# Designing a minibinder against RadA

The target was the DNA repair protein RadA from a Rikenellaceae bacterium, or possibly one domain of it. Its binding site was a largely helical surface, bordered by strand and loop residues, where hydrophobic side chains lay among polar and acidic ones. All structures and binding effects described here were computed, not measured.

Target sequence: MTDPACDLAIVVAILSSNFDLSVSPSYCFAGEVGLSGEIRPVSQIERRVAEAEKLGFSTIFISKYNKPFSNGKKSKIKIIELSDIPSLVRNLFQQ

Starting minibinder, 80 residues: MKIVVMRRNIPRFLRLIRIVLKLFGKYEGMDEEEAEEVVEEFFEELEEEISEDDEEIIFDDEQFKKIFKRFREIRRRRRQ

Modelled complex:
């Protein structure tokens, strides 16, 4: 089964290979990528964030446009909200 | 890293590559029209290589590097 939320991770893999740059193994990505390079919301975003935290990821990258949700006041995972692929690149590769 | 793309997912995967290449072209100084033209030529070549009998395709780091290299070669040729 193909999950649209995997798009963002695939784009990261493509970019990482081209630039020979390491992406932290503690980063997680969940987002659909649209035709103009926008990062779209995905279903069950609250569950996906909770799973990433449970699995030990330090940071999850998601769409800025997901439905509002609460990740719990005890959550320790960092959430980075992105609007498009250029902002993804700035967040991952210019540091 | 390896990505295995089943035949039913090839169109979506190619769409993701198209999006990335257009953005890459603009980052390297192409305007929208030039980026679209170079991407279109690249995909005519790519789709001919995979169009008939592939049940799946595999992309590893070497394949992705070849994609970007070929994209730049097409741009260079068109600018001559």

The binder met the site mainly with its helices 1 and 3. Each trial changed the incumbent, the best design up to that point. Residues belong to the binder unless assigned to the target.

## Trial 1: I19M/F68N

I19, in helix 1, packed on target V33 and L35, while F68, in helix 3, packed on target I14 and N18. I19M/F68N was a large predicted loss for binding. The variant had no reliable pose. Replacing an aromatic ring with a small polar amide may have removed important packing, but the two changes could not be separated.

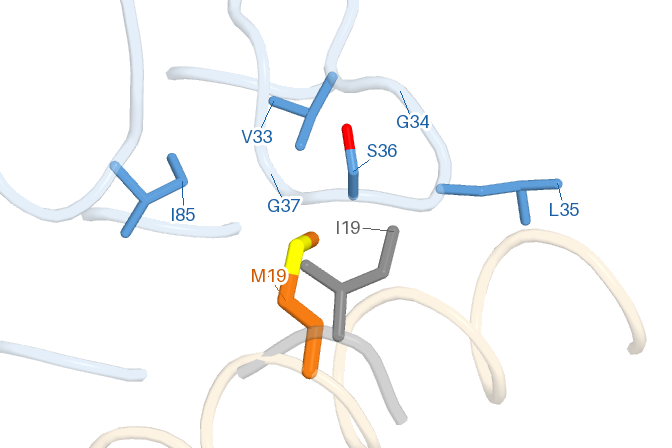
I19M near target V33 and L35, with the old side chain gray, the new one orange and target residues blue. Only one of the repeated predictions is pictured each time, with dashes for its possible hydrogen bonds; the text follows the consensus of the predictions, so the two can differ.

## Trial 2: R15Q/L16M

In helix 1, R15 formed a salt bridge with target D7, hydrogen-bonded to the target V33 backbone and packed on target L35. L16 lay against target D7, I10 and V33. As far as predicted binding went, R15Q/L16M was neutral, and the incumbent stayed. Q15 only grazed target L35, whereas M16 kept the leucine's partners and added target V11. Flexible methionine seemed to fit, and may have offset the lost polar bonds.

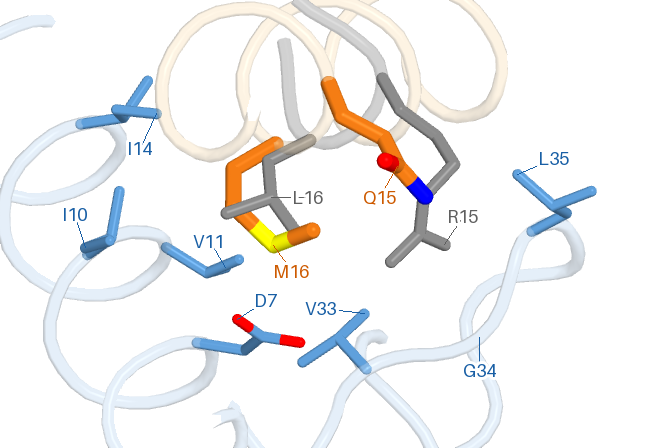
R15Q/L16M beside target D7, I10, V11, V33 and L35.

## Trial 3: R8M/L16D

R8, in helix 1, barely reached target M1, and L16 packed on target D7, I10 and V33. According to the structural model, R8M/L16D sharply decreased binding. No dependable pose emerged. Aspartate was the likelier culprit, since it would put a negative charge among hydrophobic groups and beside target D7.

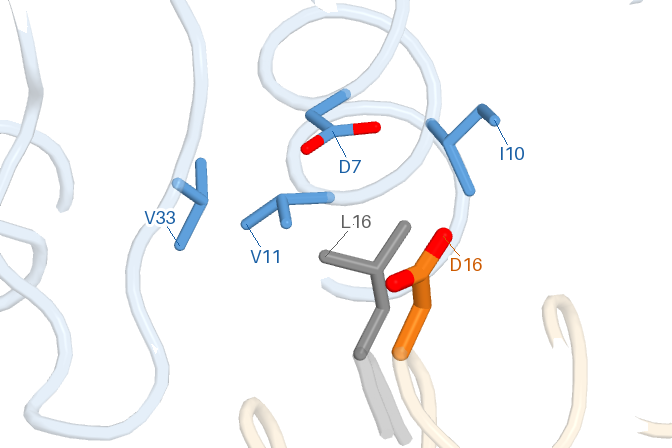
L16D with target D7, I10, V11 and V33.

## Trial 4: L16Y/I17S

L16 sat against target D7, I10 and V33, while its neighbor I17 brushed target I14. L16Y/I17S was a heavy loss for computed binding. The variant could not be placed with confidence. Tyrosine may have been too bulky, and serine may have weakened the helix.

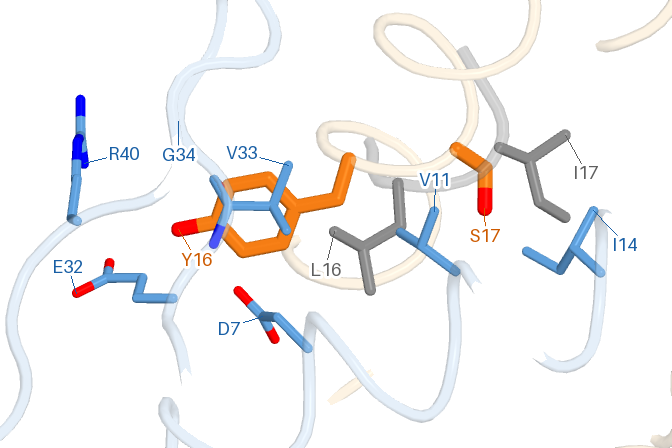
L16Y/I17S, laid onto the earlier design's pose, near target D7, V11, I14 and V33.

## Trial 5: L23W

L23, further along helix 1, packed only on target I85. For predicted binding, L23W was strongly beneficial, and it became the incumbent. W23 spread across target L15, F19, I85, P86 and V89, so its broad ring probably filled a hydrophobic patch that leucine had left mostly uncovered. Nearby, V20 gained target L15, F24 gained target N18 and Y27 gained target F19, although L16 lost target V33.

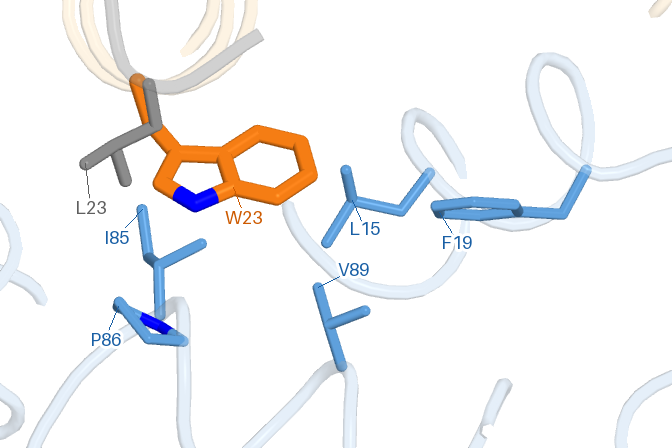
L23W with target L15, F19, I85, P86 and V89.

## Trial 6: L16F

L16 now packed on target D7 and I10. In the model, L16F greatly decreased binding. F16 touched the same residues, so the contacts did not explain the drop. A rigid ring may have fitted this spot less well than an aliphatic chain.

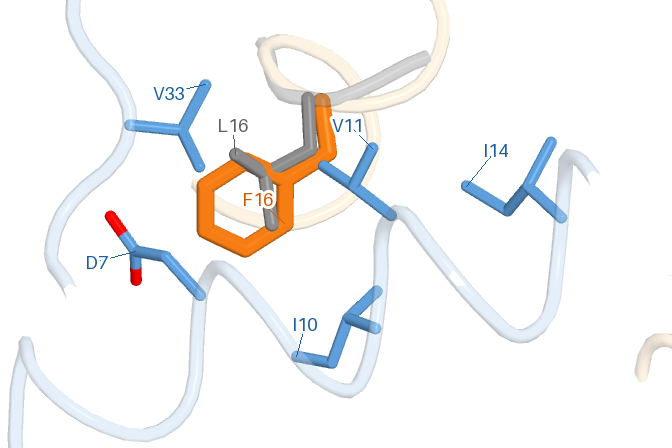
L16F among target D7, I10, V11, I14 and V33.

## Trial 7: D61F

D61, in helix 3, packed on target S17 and hydrogen-bonded to it, but lay near the like charge of target D20. D61F was a predicted loss for binding. F61 only skimmed target S16 and S17, while R72 gained a hydrogen bond to target N18. The aspartate's bond apparently mattered more than relief from charge repulsion.

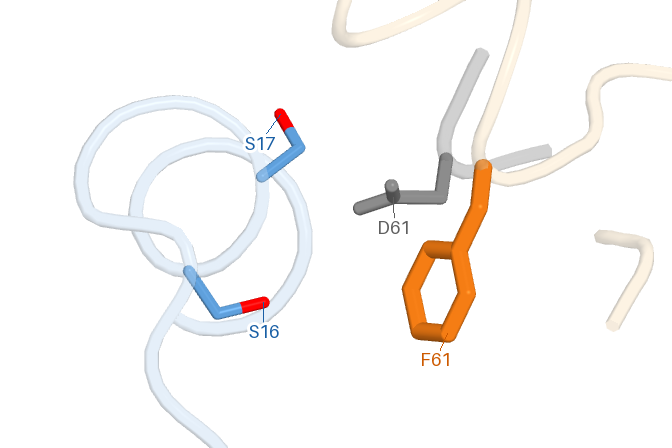
D61F next to target S16 and S17.

## Trial 8: D61L

Leucine was next to replace D61, the hydrogen-bond partner of target S17. As far as modelled binding went, D61L was highly detrimental. L61 packed on target A13 and made a backbone hydrogen bond to target S17, which seemed a poor substitute for the carboxylate's. W23 and Y27 both lost target F19, suggesting that the binder had shifted.

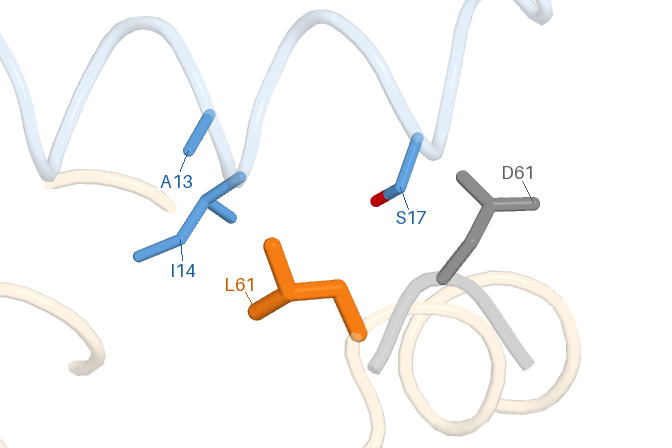
D61L with target A13, I14 and S17.

## Trial 9: K65R/F68L

In helix 3, K65 packed on target S17 and formed a salt bridge with target D20, and F68 rested on target I14 and N18. According to the model, K65R/F68L decreased binding substantially. R65 kept the charge but lost the salt bridge, and L68 held target N18 but not I14. Either loss could have been responsible.

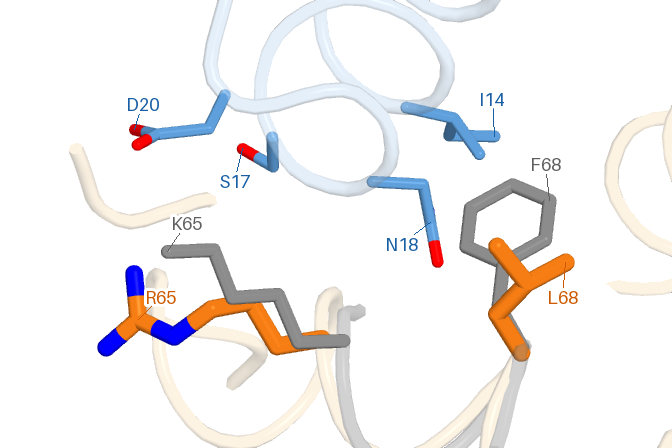
K65R/F68L beside target I14, S17, N18 and D20.

## Trial 10: L16Y

Tyrosine replaced L16, which packed on target D7 and I10, this time with no accompanying change. L16Y was a large predicted loss for binding. Y16 kept both partners and even hydrogen-bonded to target D7, but N9 lost its hydrogen bond to target T2 and R12 came off target P4. Together with L16F, this suggested too little room for a ring.

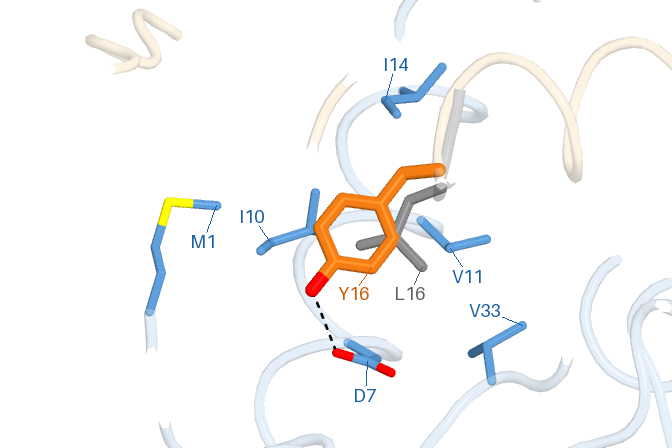
L16Y near target D7, I10, V11 and V33.

## Trial 11: D61E/F68W

D61 hydrogen-bonded to target S17, and F68 packed on target I14 and N18. For computed binding, D61E/F68W was detrimental. The longer E61 found no stable contact. W68 kept the ring's partners and added hydrogen bonds to target S17 and the target I14 backbone, yet W23 and Y27 lost target F19. These local gains apparently failed to cover the losses, though neither change was tested alone.

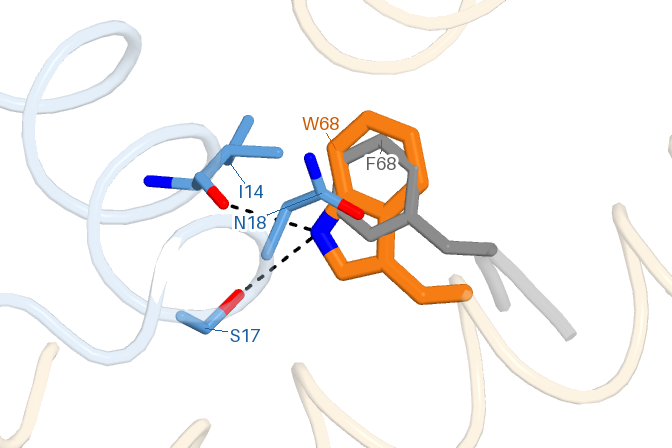
F68W with target I14, S17 and N18.

## Trial 12: W23Y/F64L

W23 covered target L15, F19, I85, P86 and V89, while F64, in helix 3, packed on target I14 and S17. In the structural model, W23Y/F64L decreased binding. L64 retained its partners, but Y23 no longer reached target L15 or F19, and Y27 also lost target F19. The smaller ring at position 23 was the more likely cause.

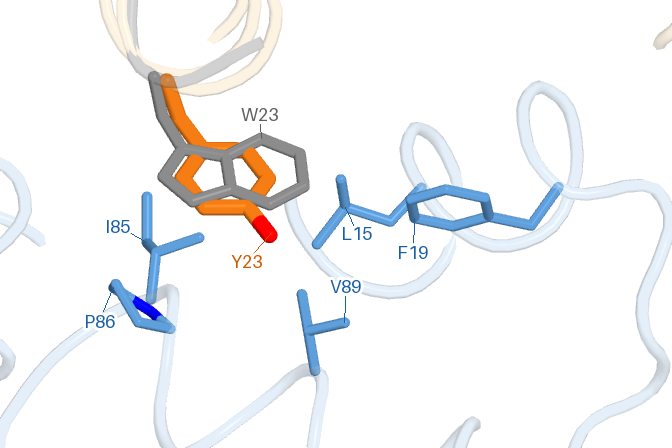
W23Y against target L15, F19, I85, P86 and V89.

## Trial 13: M1P/R12M

The binder's M1, in the terminal loop, had no persistent contact in the incumbent. R12, in helix 1, packed on target P4 and formed a salt bridge with target D7. M1P/R12M was a predicted gain for binding and was carried forward. P1 packed on target A13, and M12 traded the arginine's contacts for target I10. Proline may have steadied the terminus, but neither change could be credited individually.

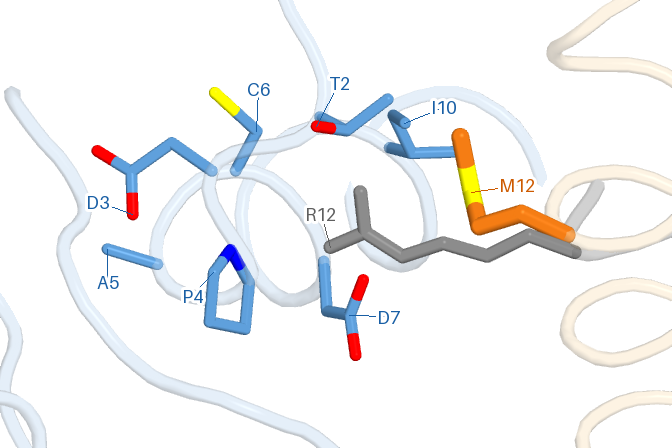
R12M near target P4, D7 and I10.

## Trial 14: F24V

F24, in helix 1, packed on target N18. As far as predicted binding went, F24V was neutral and was not kept. V24 still touched target N18, suggesting that this polar neighbor did not require a large ring at position 24.

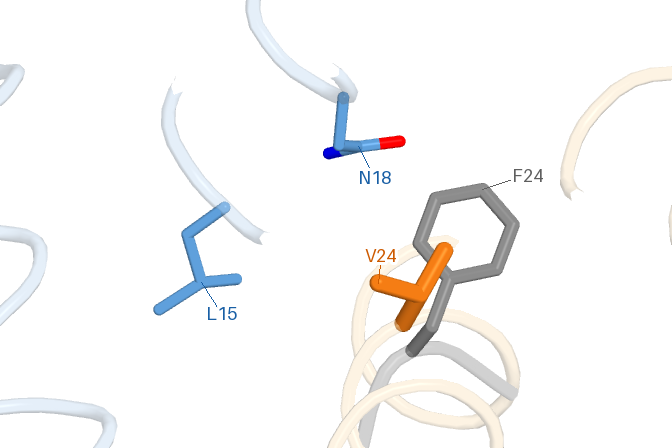
F24V with target L15 and N18.

## Trial 15: M12R/F64L

M12 packed on target I10, and F64 on target I14 and S17. According to the model, M12R/F64L increased binding, giving a new incumbent. The restored R12 packed on target P4 and formed salt bridges with target D7 and E32, which probably suited this acidic edge. L64 kept the phenylalanine's partners, and I3 gained target A13. Although the credit could not be divided, the result suggested that the gain in trial 13 had not depended on methionine.

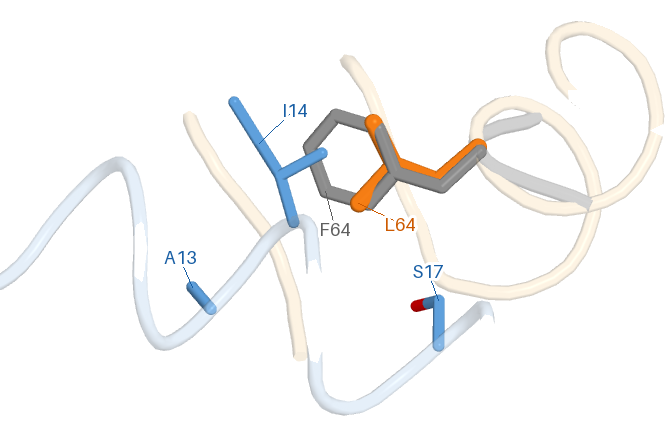
F64L beside target A13, I14 and S17.

## Trial 16: F13K/F68L

F13, in helix 1, packed on target I10 and I14, and F68 on target I14 and N18. F13K/F68L was a large loss for modelled binding. K13 hardly touched target I10, L68 had no lasting contact, and R12 lost its salt bridge with target E32. Removing both rings from around target I14 probably loosened the middle of the interface.

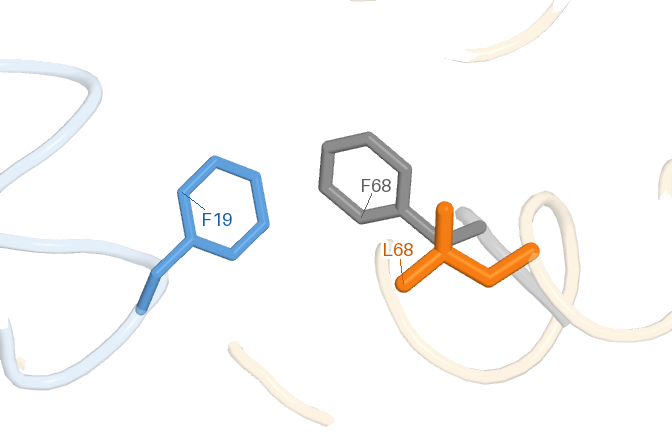
F68L, with the old binder laid onto the new pose, and target F19.

## Trial 17: W23I

W23 spanned target L15, F19, I85, P86 and V89. For predicted binding, W23I was severely detrimental. I23 reached only target I85, as the original leucine had, and V20 and F24 lost target L15 and N18, respectively. Hydrophobicity alone seemed insufficient without the breadth of tryptophan.

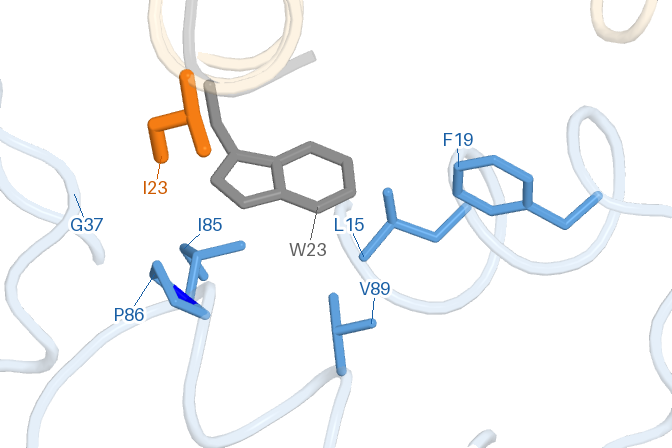
W23I with target L15, F19, I85, P86 and V89.

## Trial 18: K22R

K22, in helix 1, made only glancing contact with target L35. In the model, K22R left binding essentially unaffected, so the incumbent stood. R22 hydrogen-bonded to the target L35 backbone, and R15 to that of target V33. Such bonds may have added little because they competed with water.

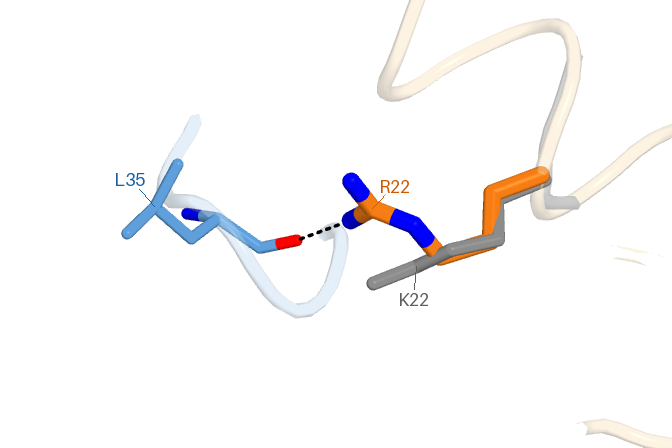
K22R next to target L35.

## Trial 19: I3L/K22R

I3, in strand 1, packed on target A13, and K22 grazed target L35. I3L/K22R was predicted to be binding-neutral and was not adopted. L3 kept the contact with target A13, and R22 again bonded to the target L35 backbone. With K22R neutral alone, isoleucine and leucine appeared interchangeable here.

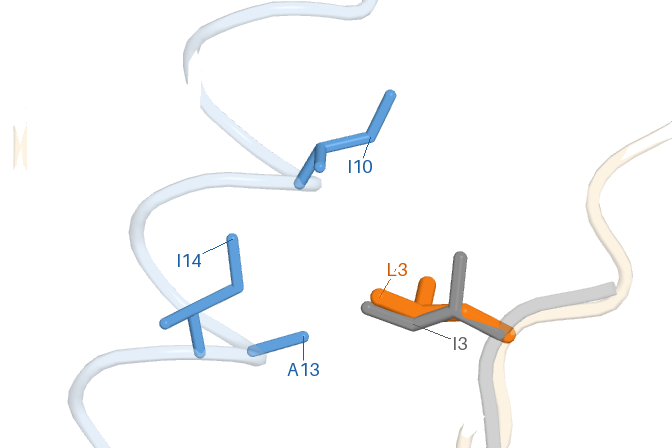
I3L near target I10, A13 and I14.

## The final design

The best design came from trial 15 and differed from the start by M1P/L23W/F64L. Its interface was modelled with confidence, and its predicted binding was far better than the starting design's.

Final sequence: PKIVVMRRNIPRFLRLIRIVLKWFGKYEGMDEEEAEEVVEEFFEELEEEISEDDEEIIFDDEQLKKIFKRFREIRRRRRQ

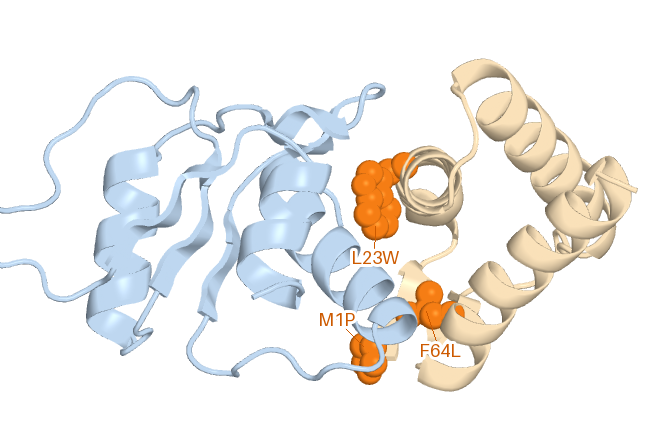
The final complex, with the target pale blue, the binder pale orange and side chains that differ from the start as orange spheres.

## What the target wants from a binder

The predictions most clearly favored tryptophan at binder position 23, covering target L15, F19, I85, P86 and V89. Designs with leucine, isoleucine or tyrosine there fared worse. Position 16, against target D7, I10 and V11, favored leucine and appeared to tolerate methionine, while every design with an aromatic ring or aspartate there did poorly.

Around target I14, the predictions supported keeping F13 and F68, although both were changed only in pairs, and leucine served at position 64. At the polar margins, the best design had R12 facing target D7 and E32, D61 bonded to target S17, and K65 paired with target D20. Hydrophobic replacements for D61 were disfavored despite the like charge nearby.

P1 on target A13 arrived with a predicted gain, while positions 3, 22 and 24 accepted the changes tried. Overall, the predictions favored matching side-chain size to each hydrophobic patch, and gave little reward for extra hydrogen bonds.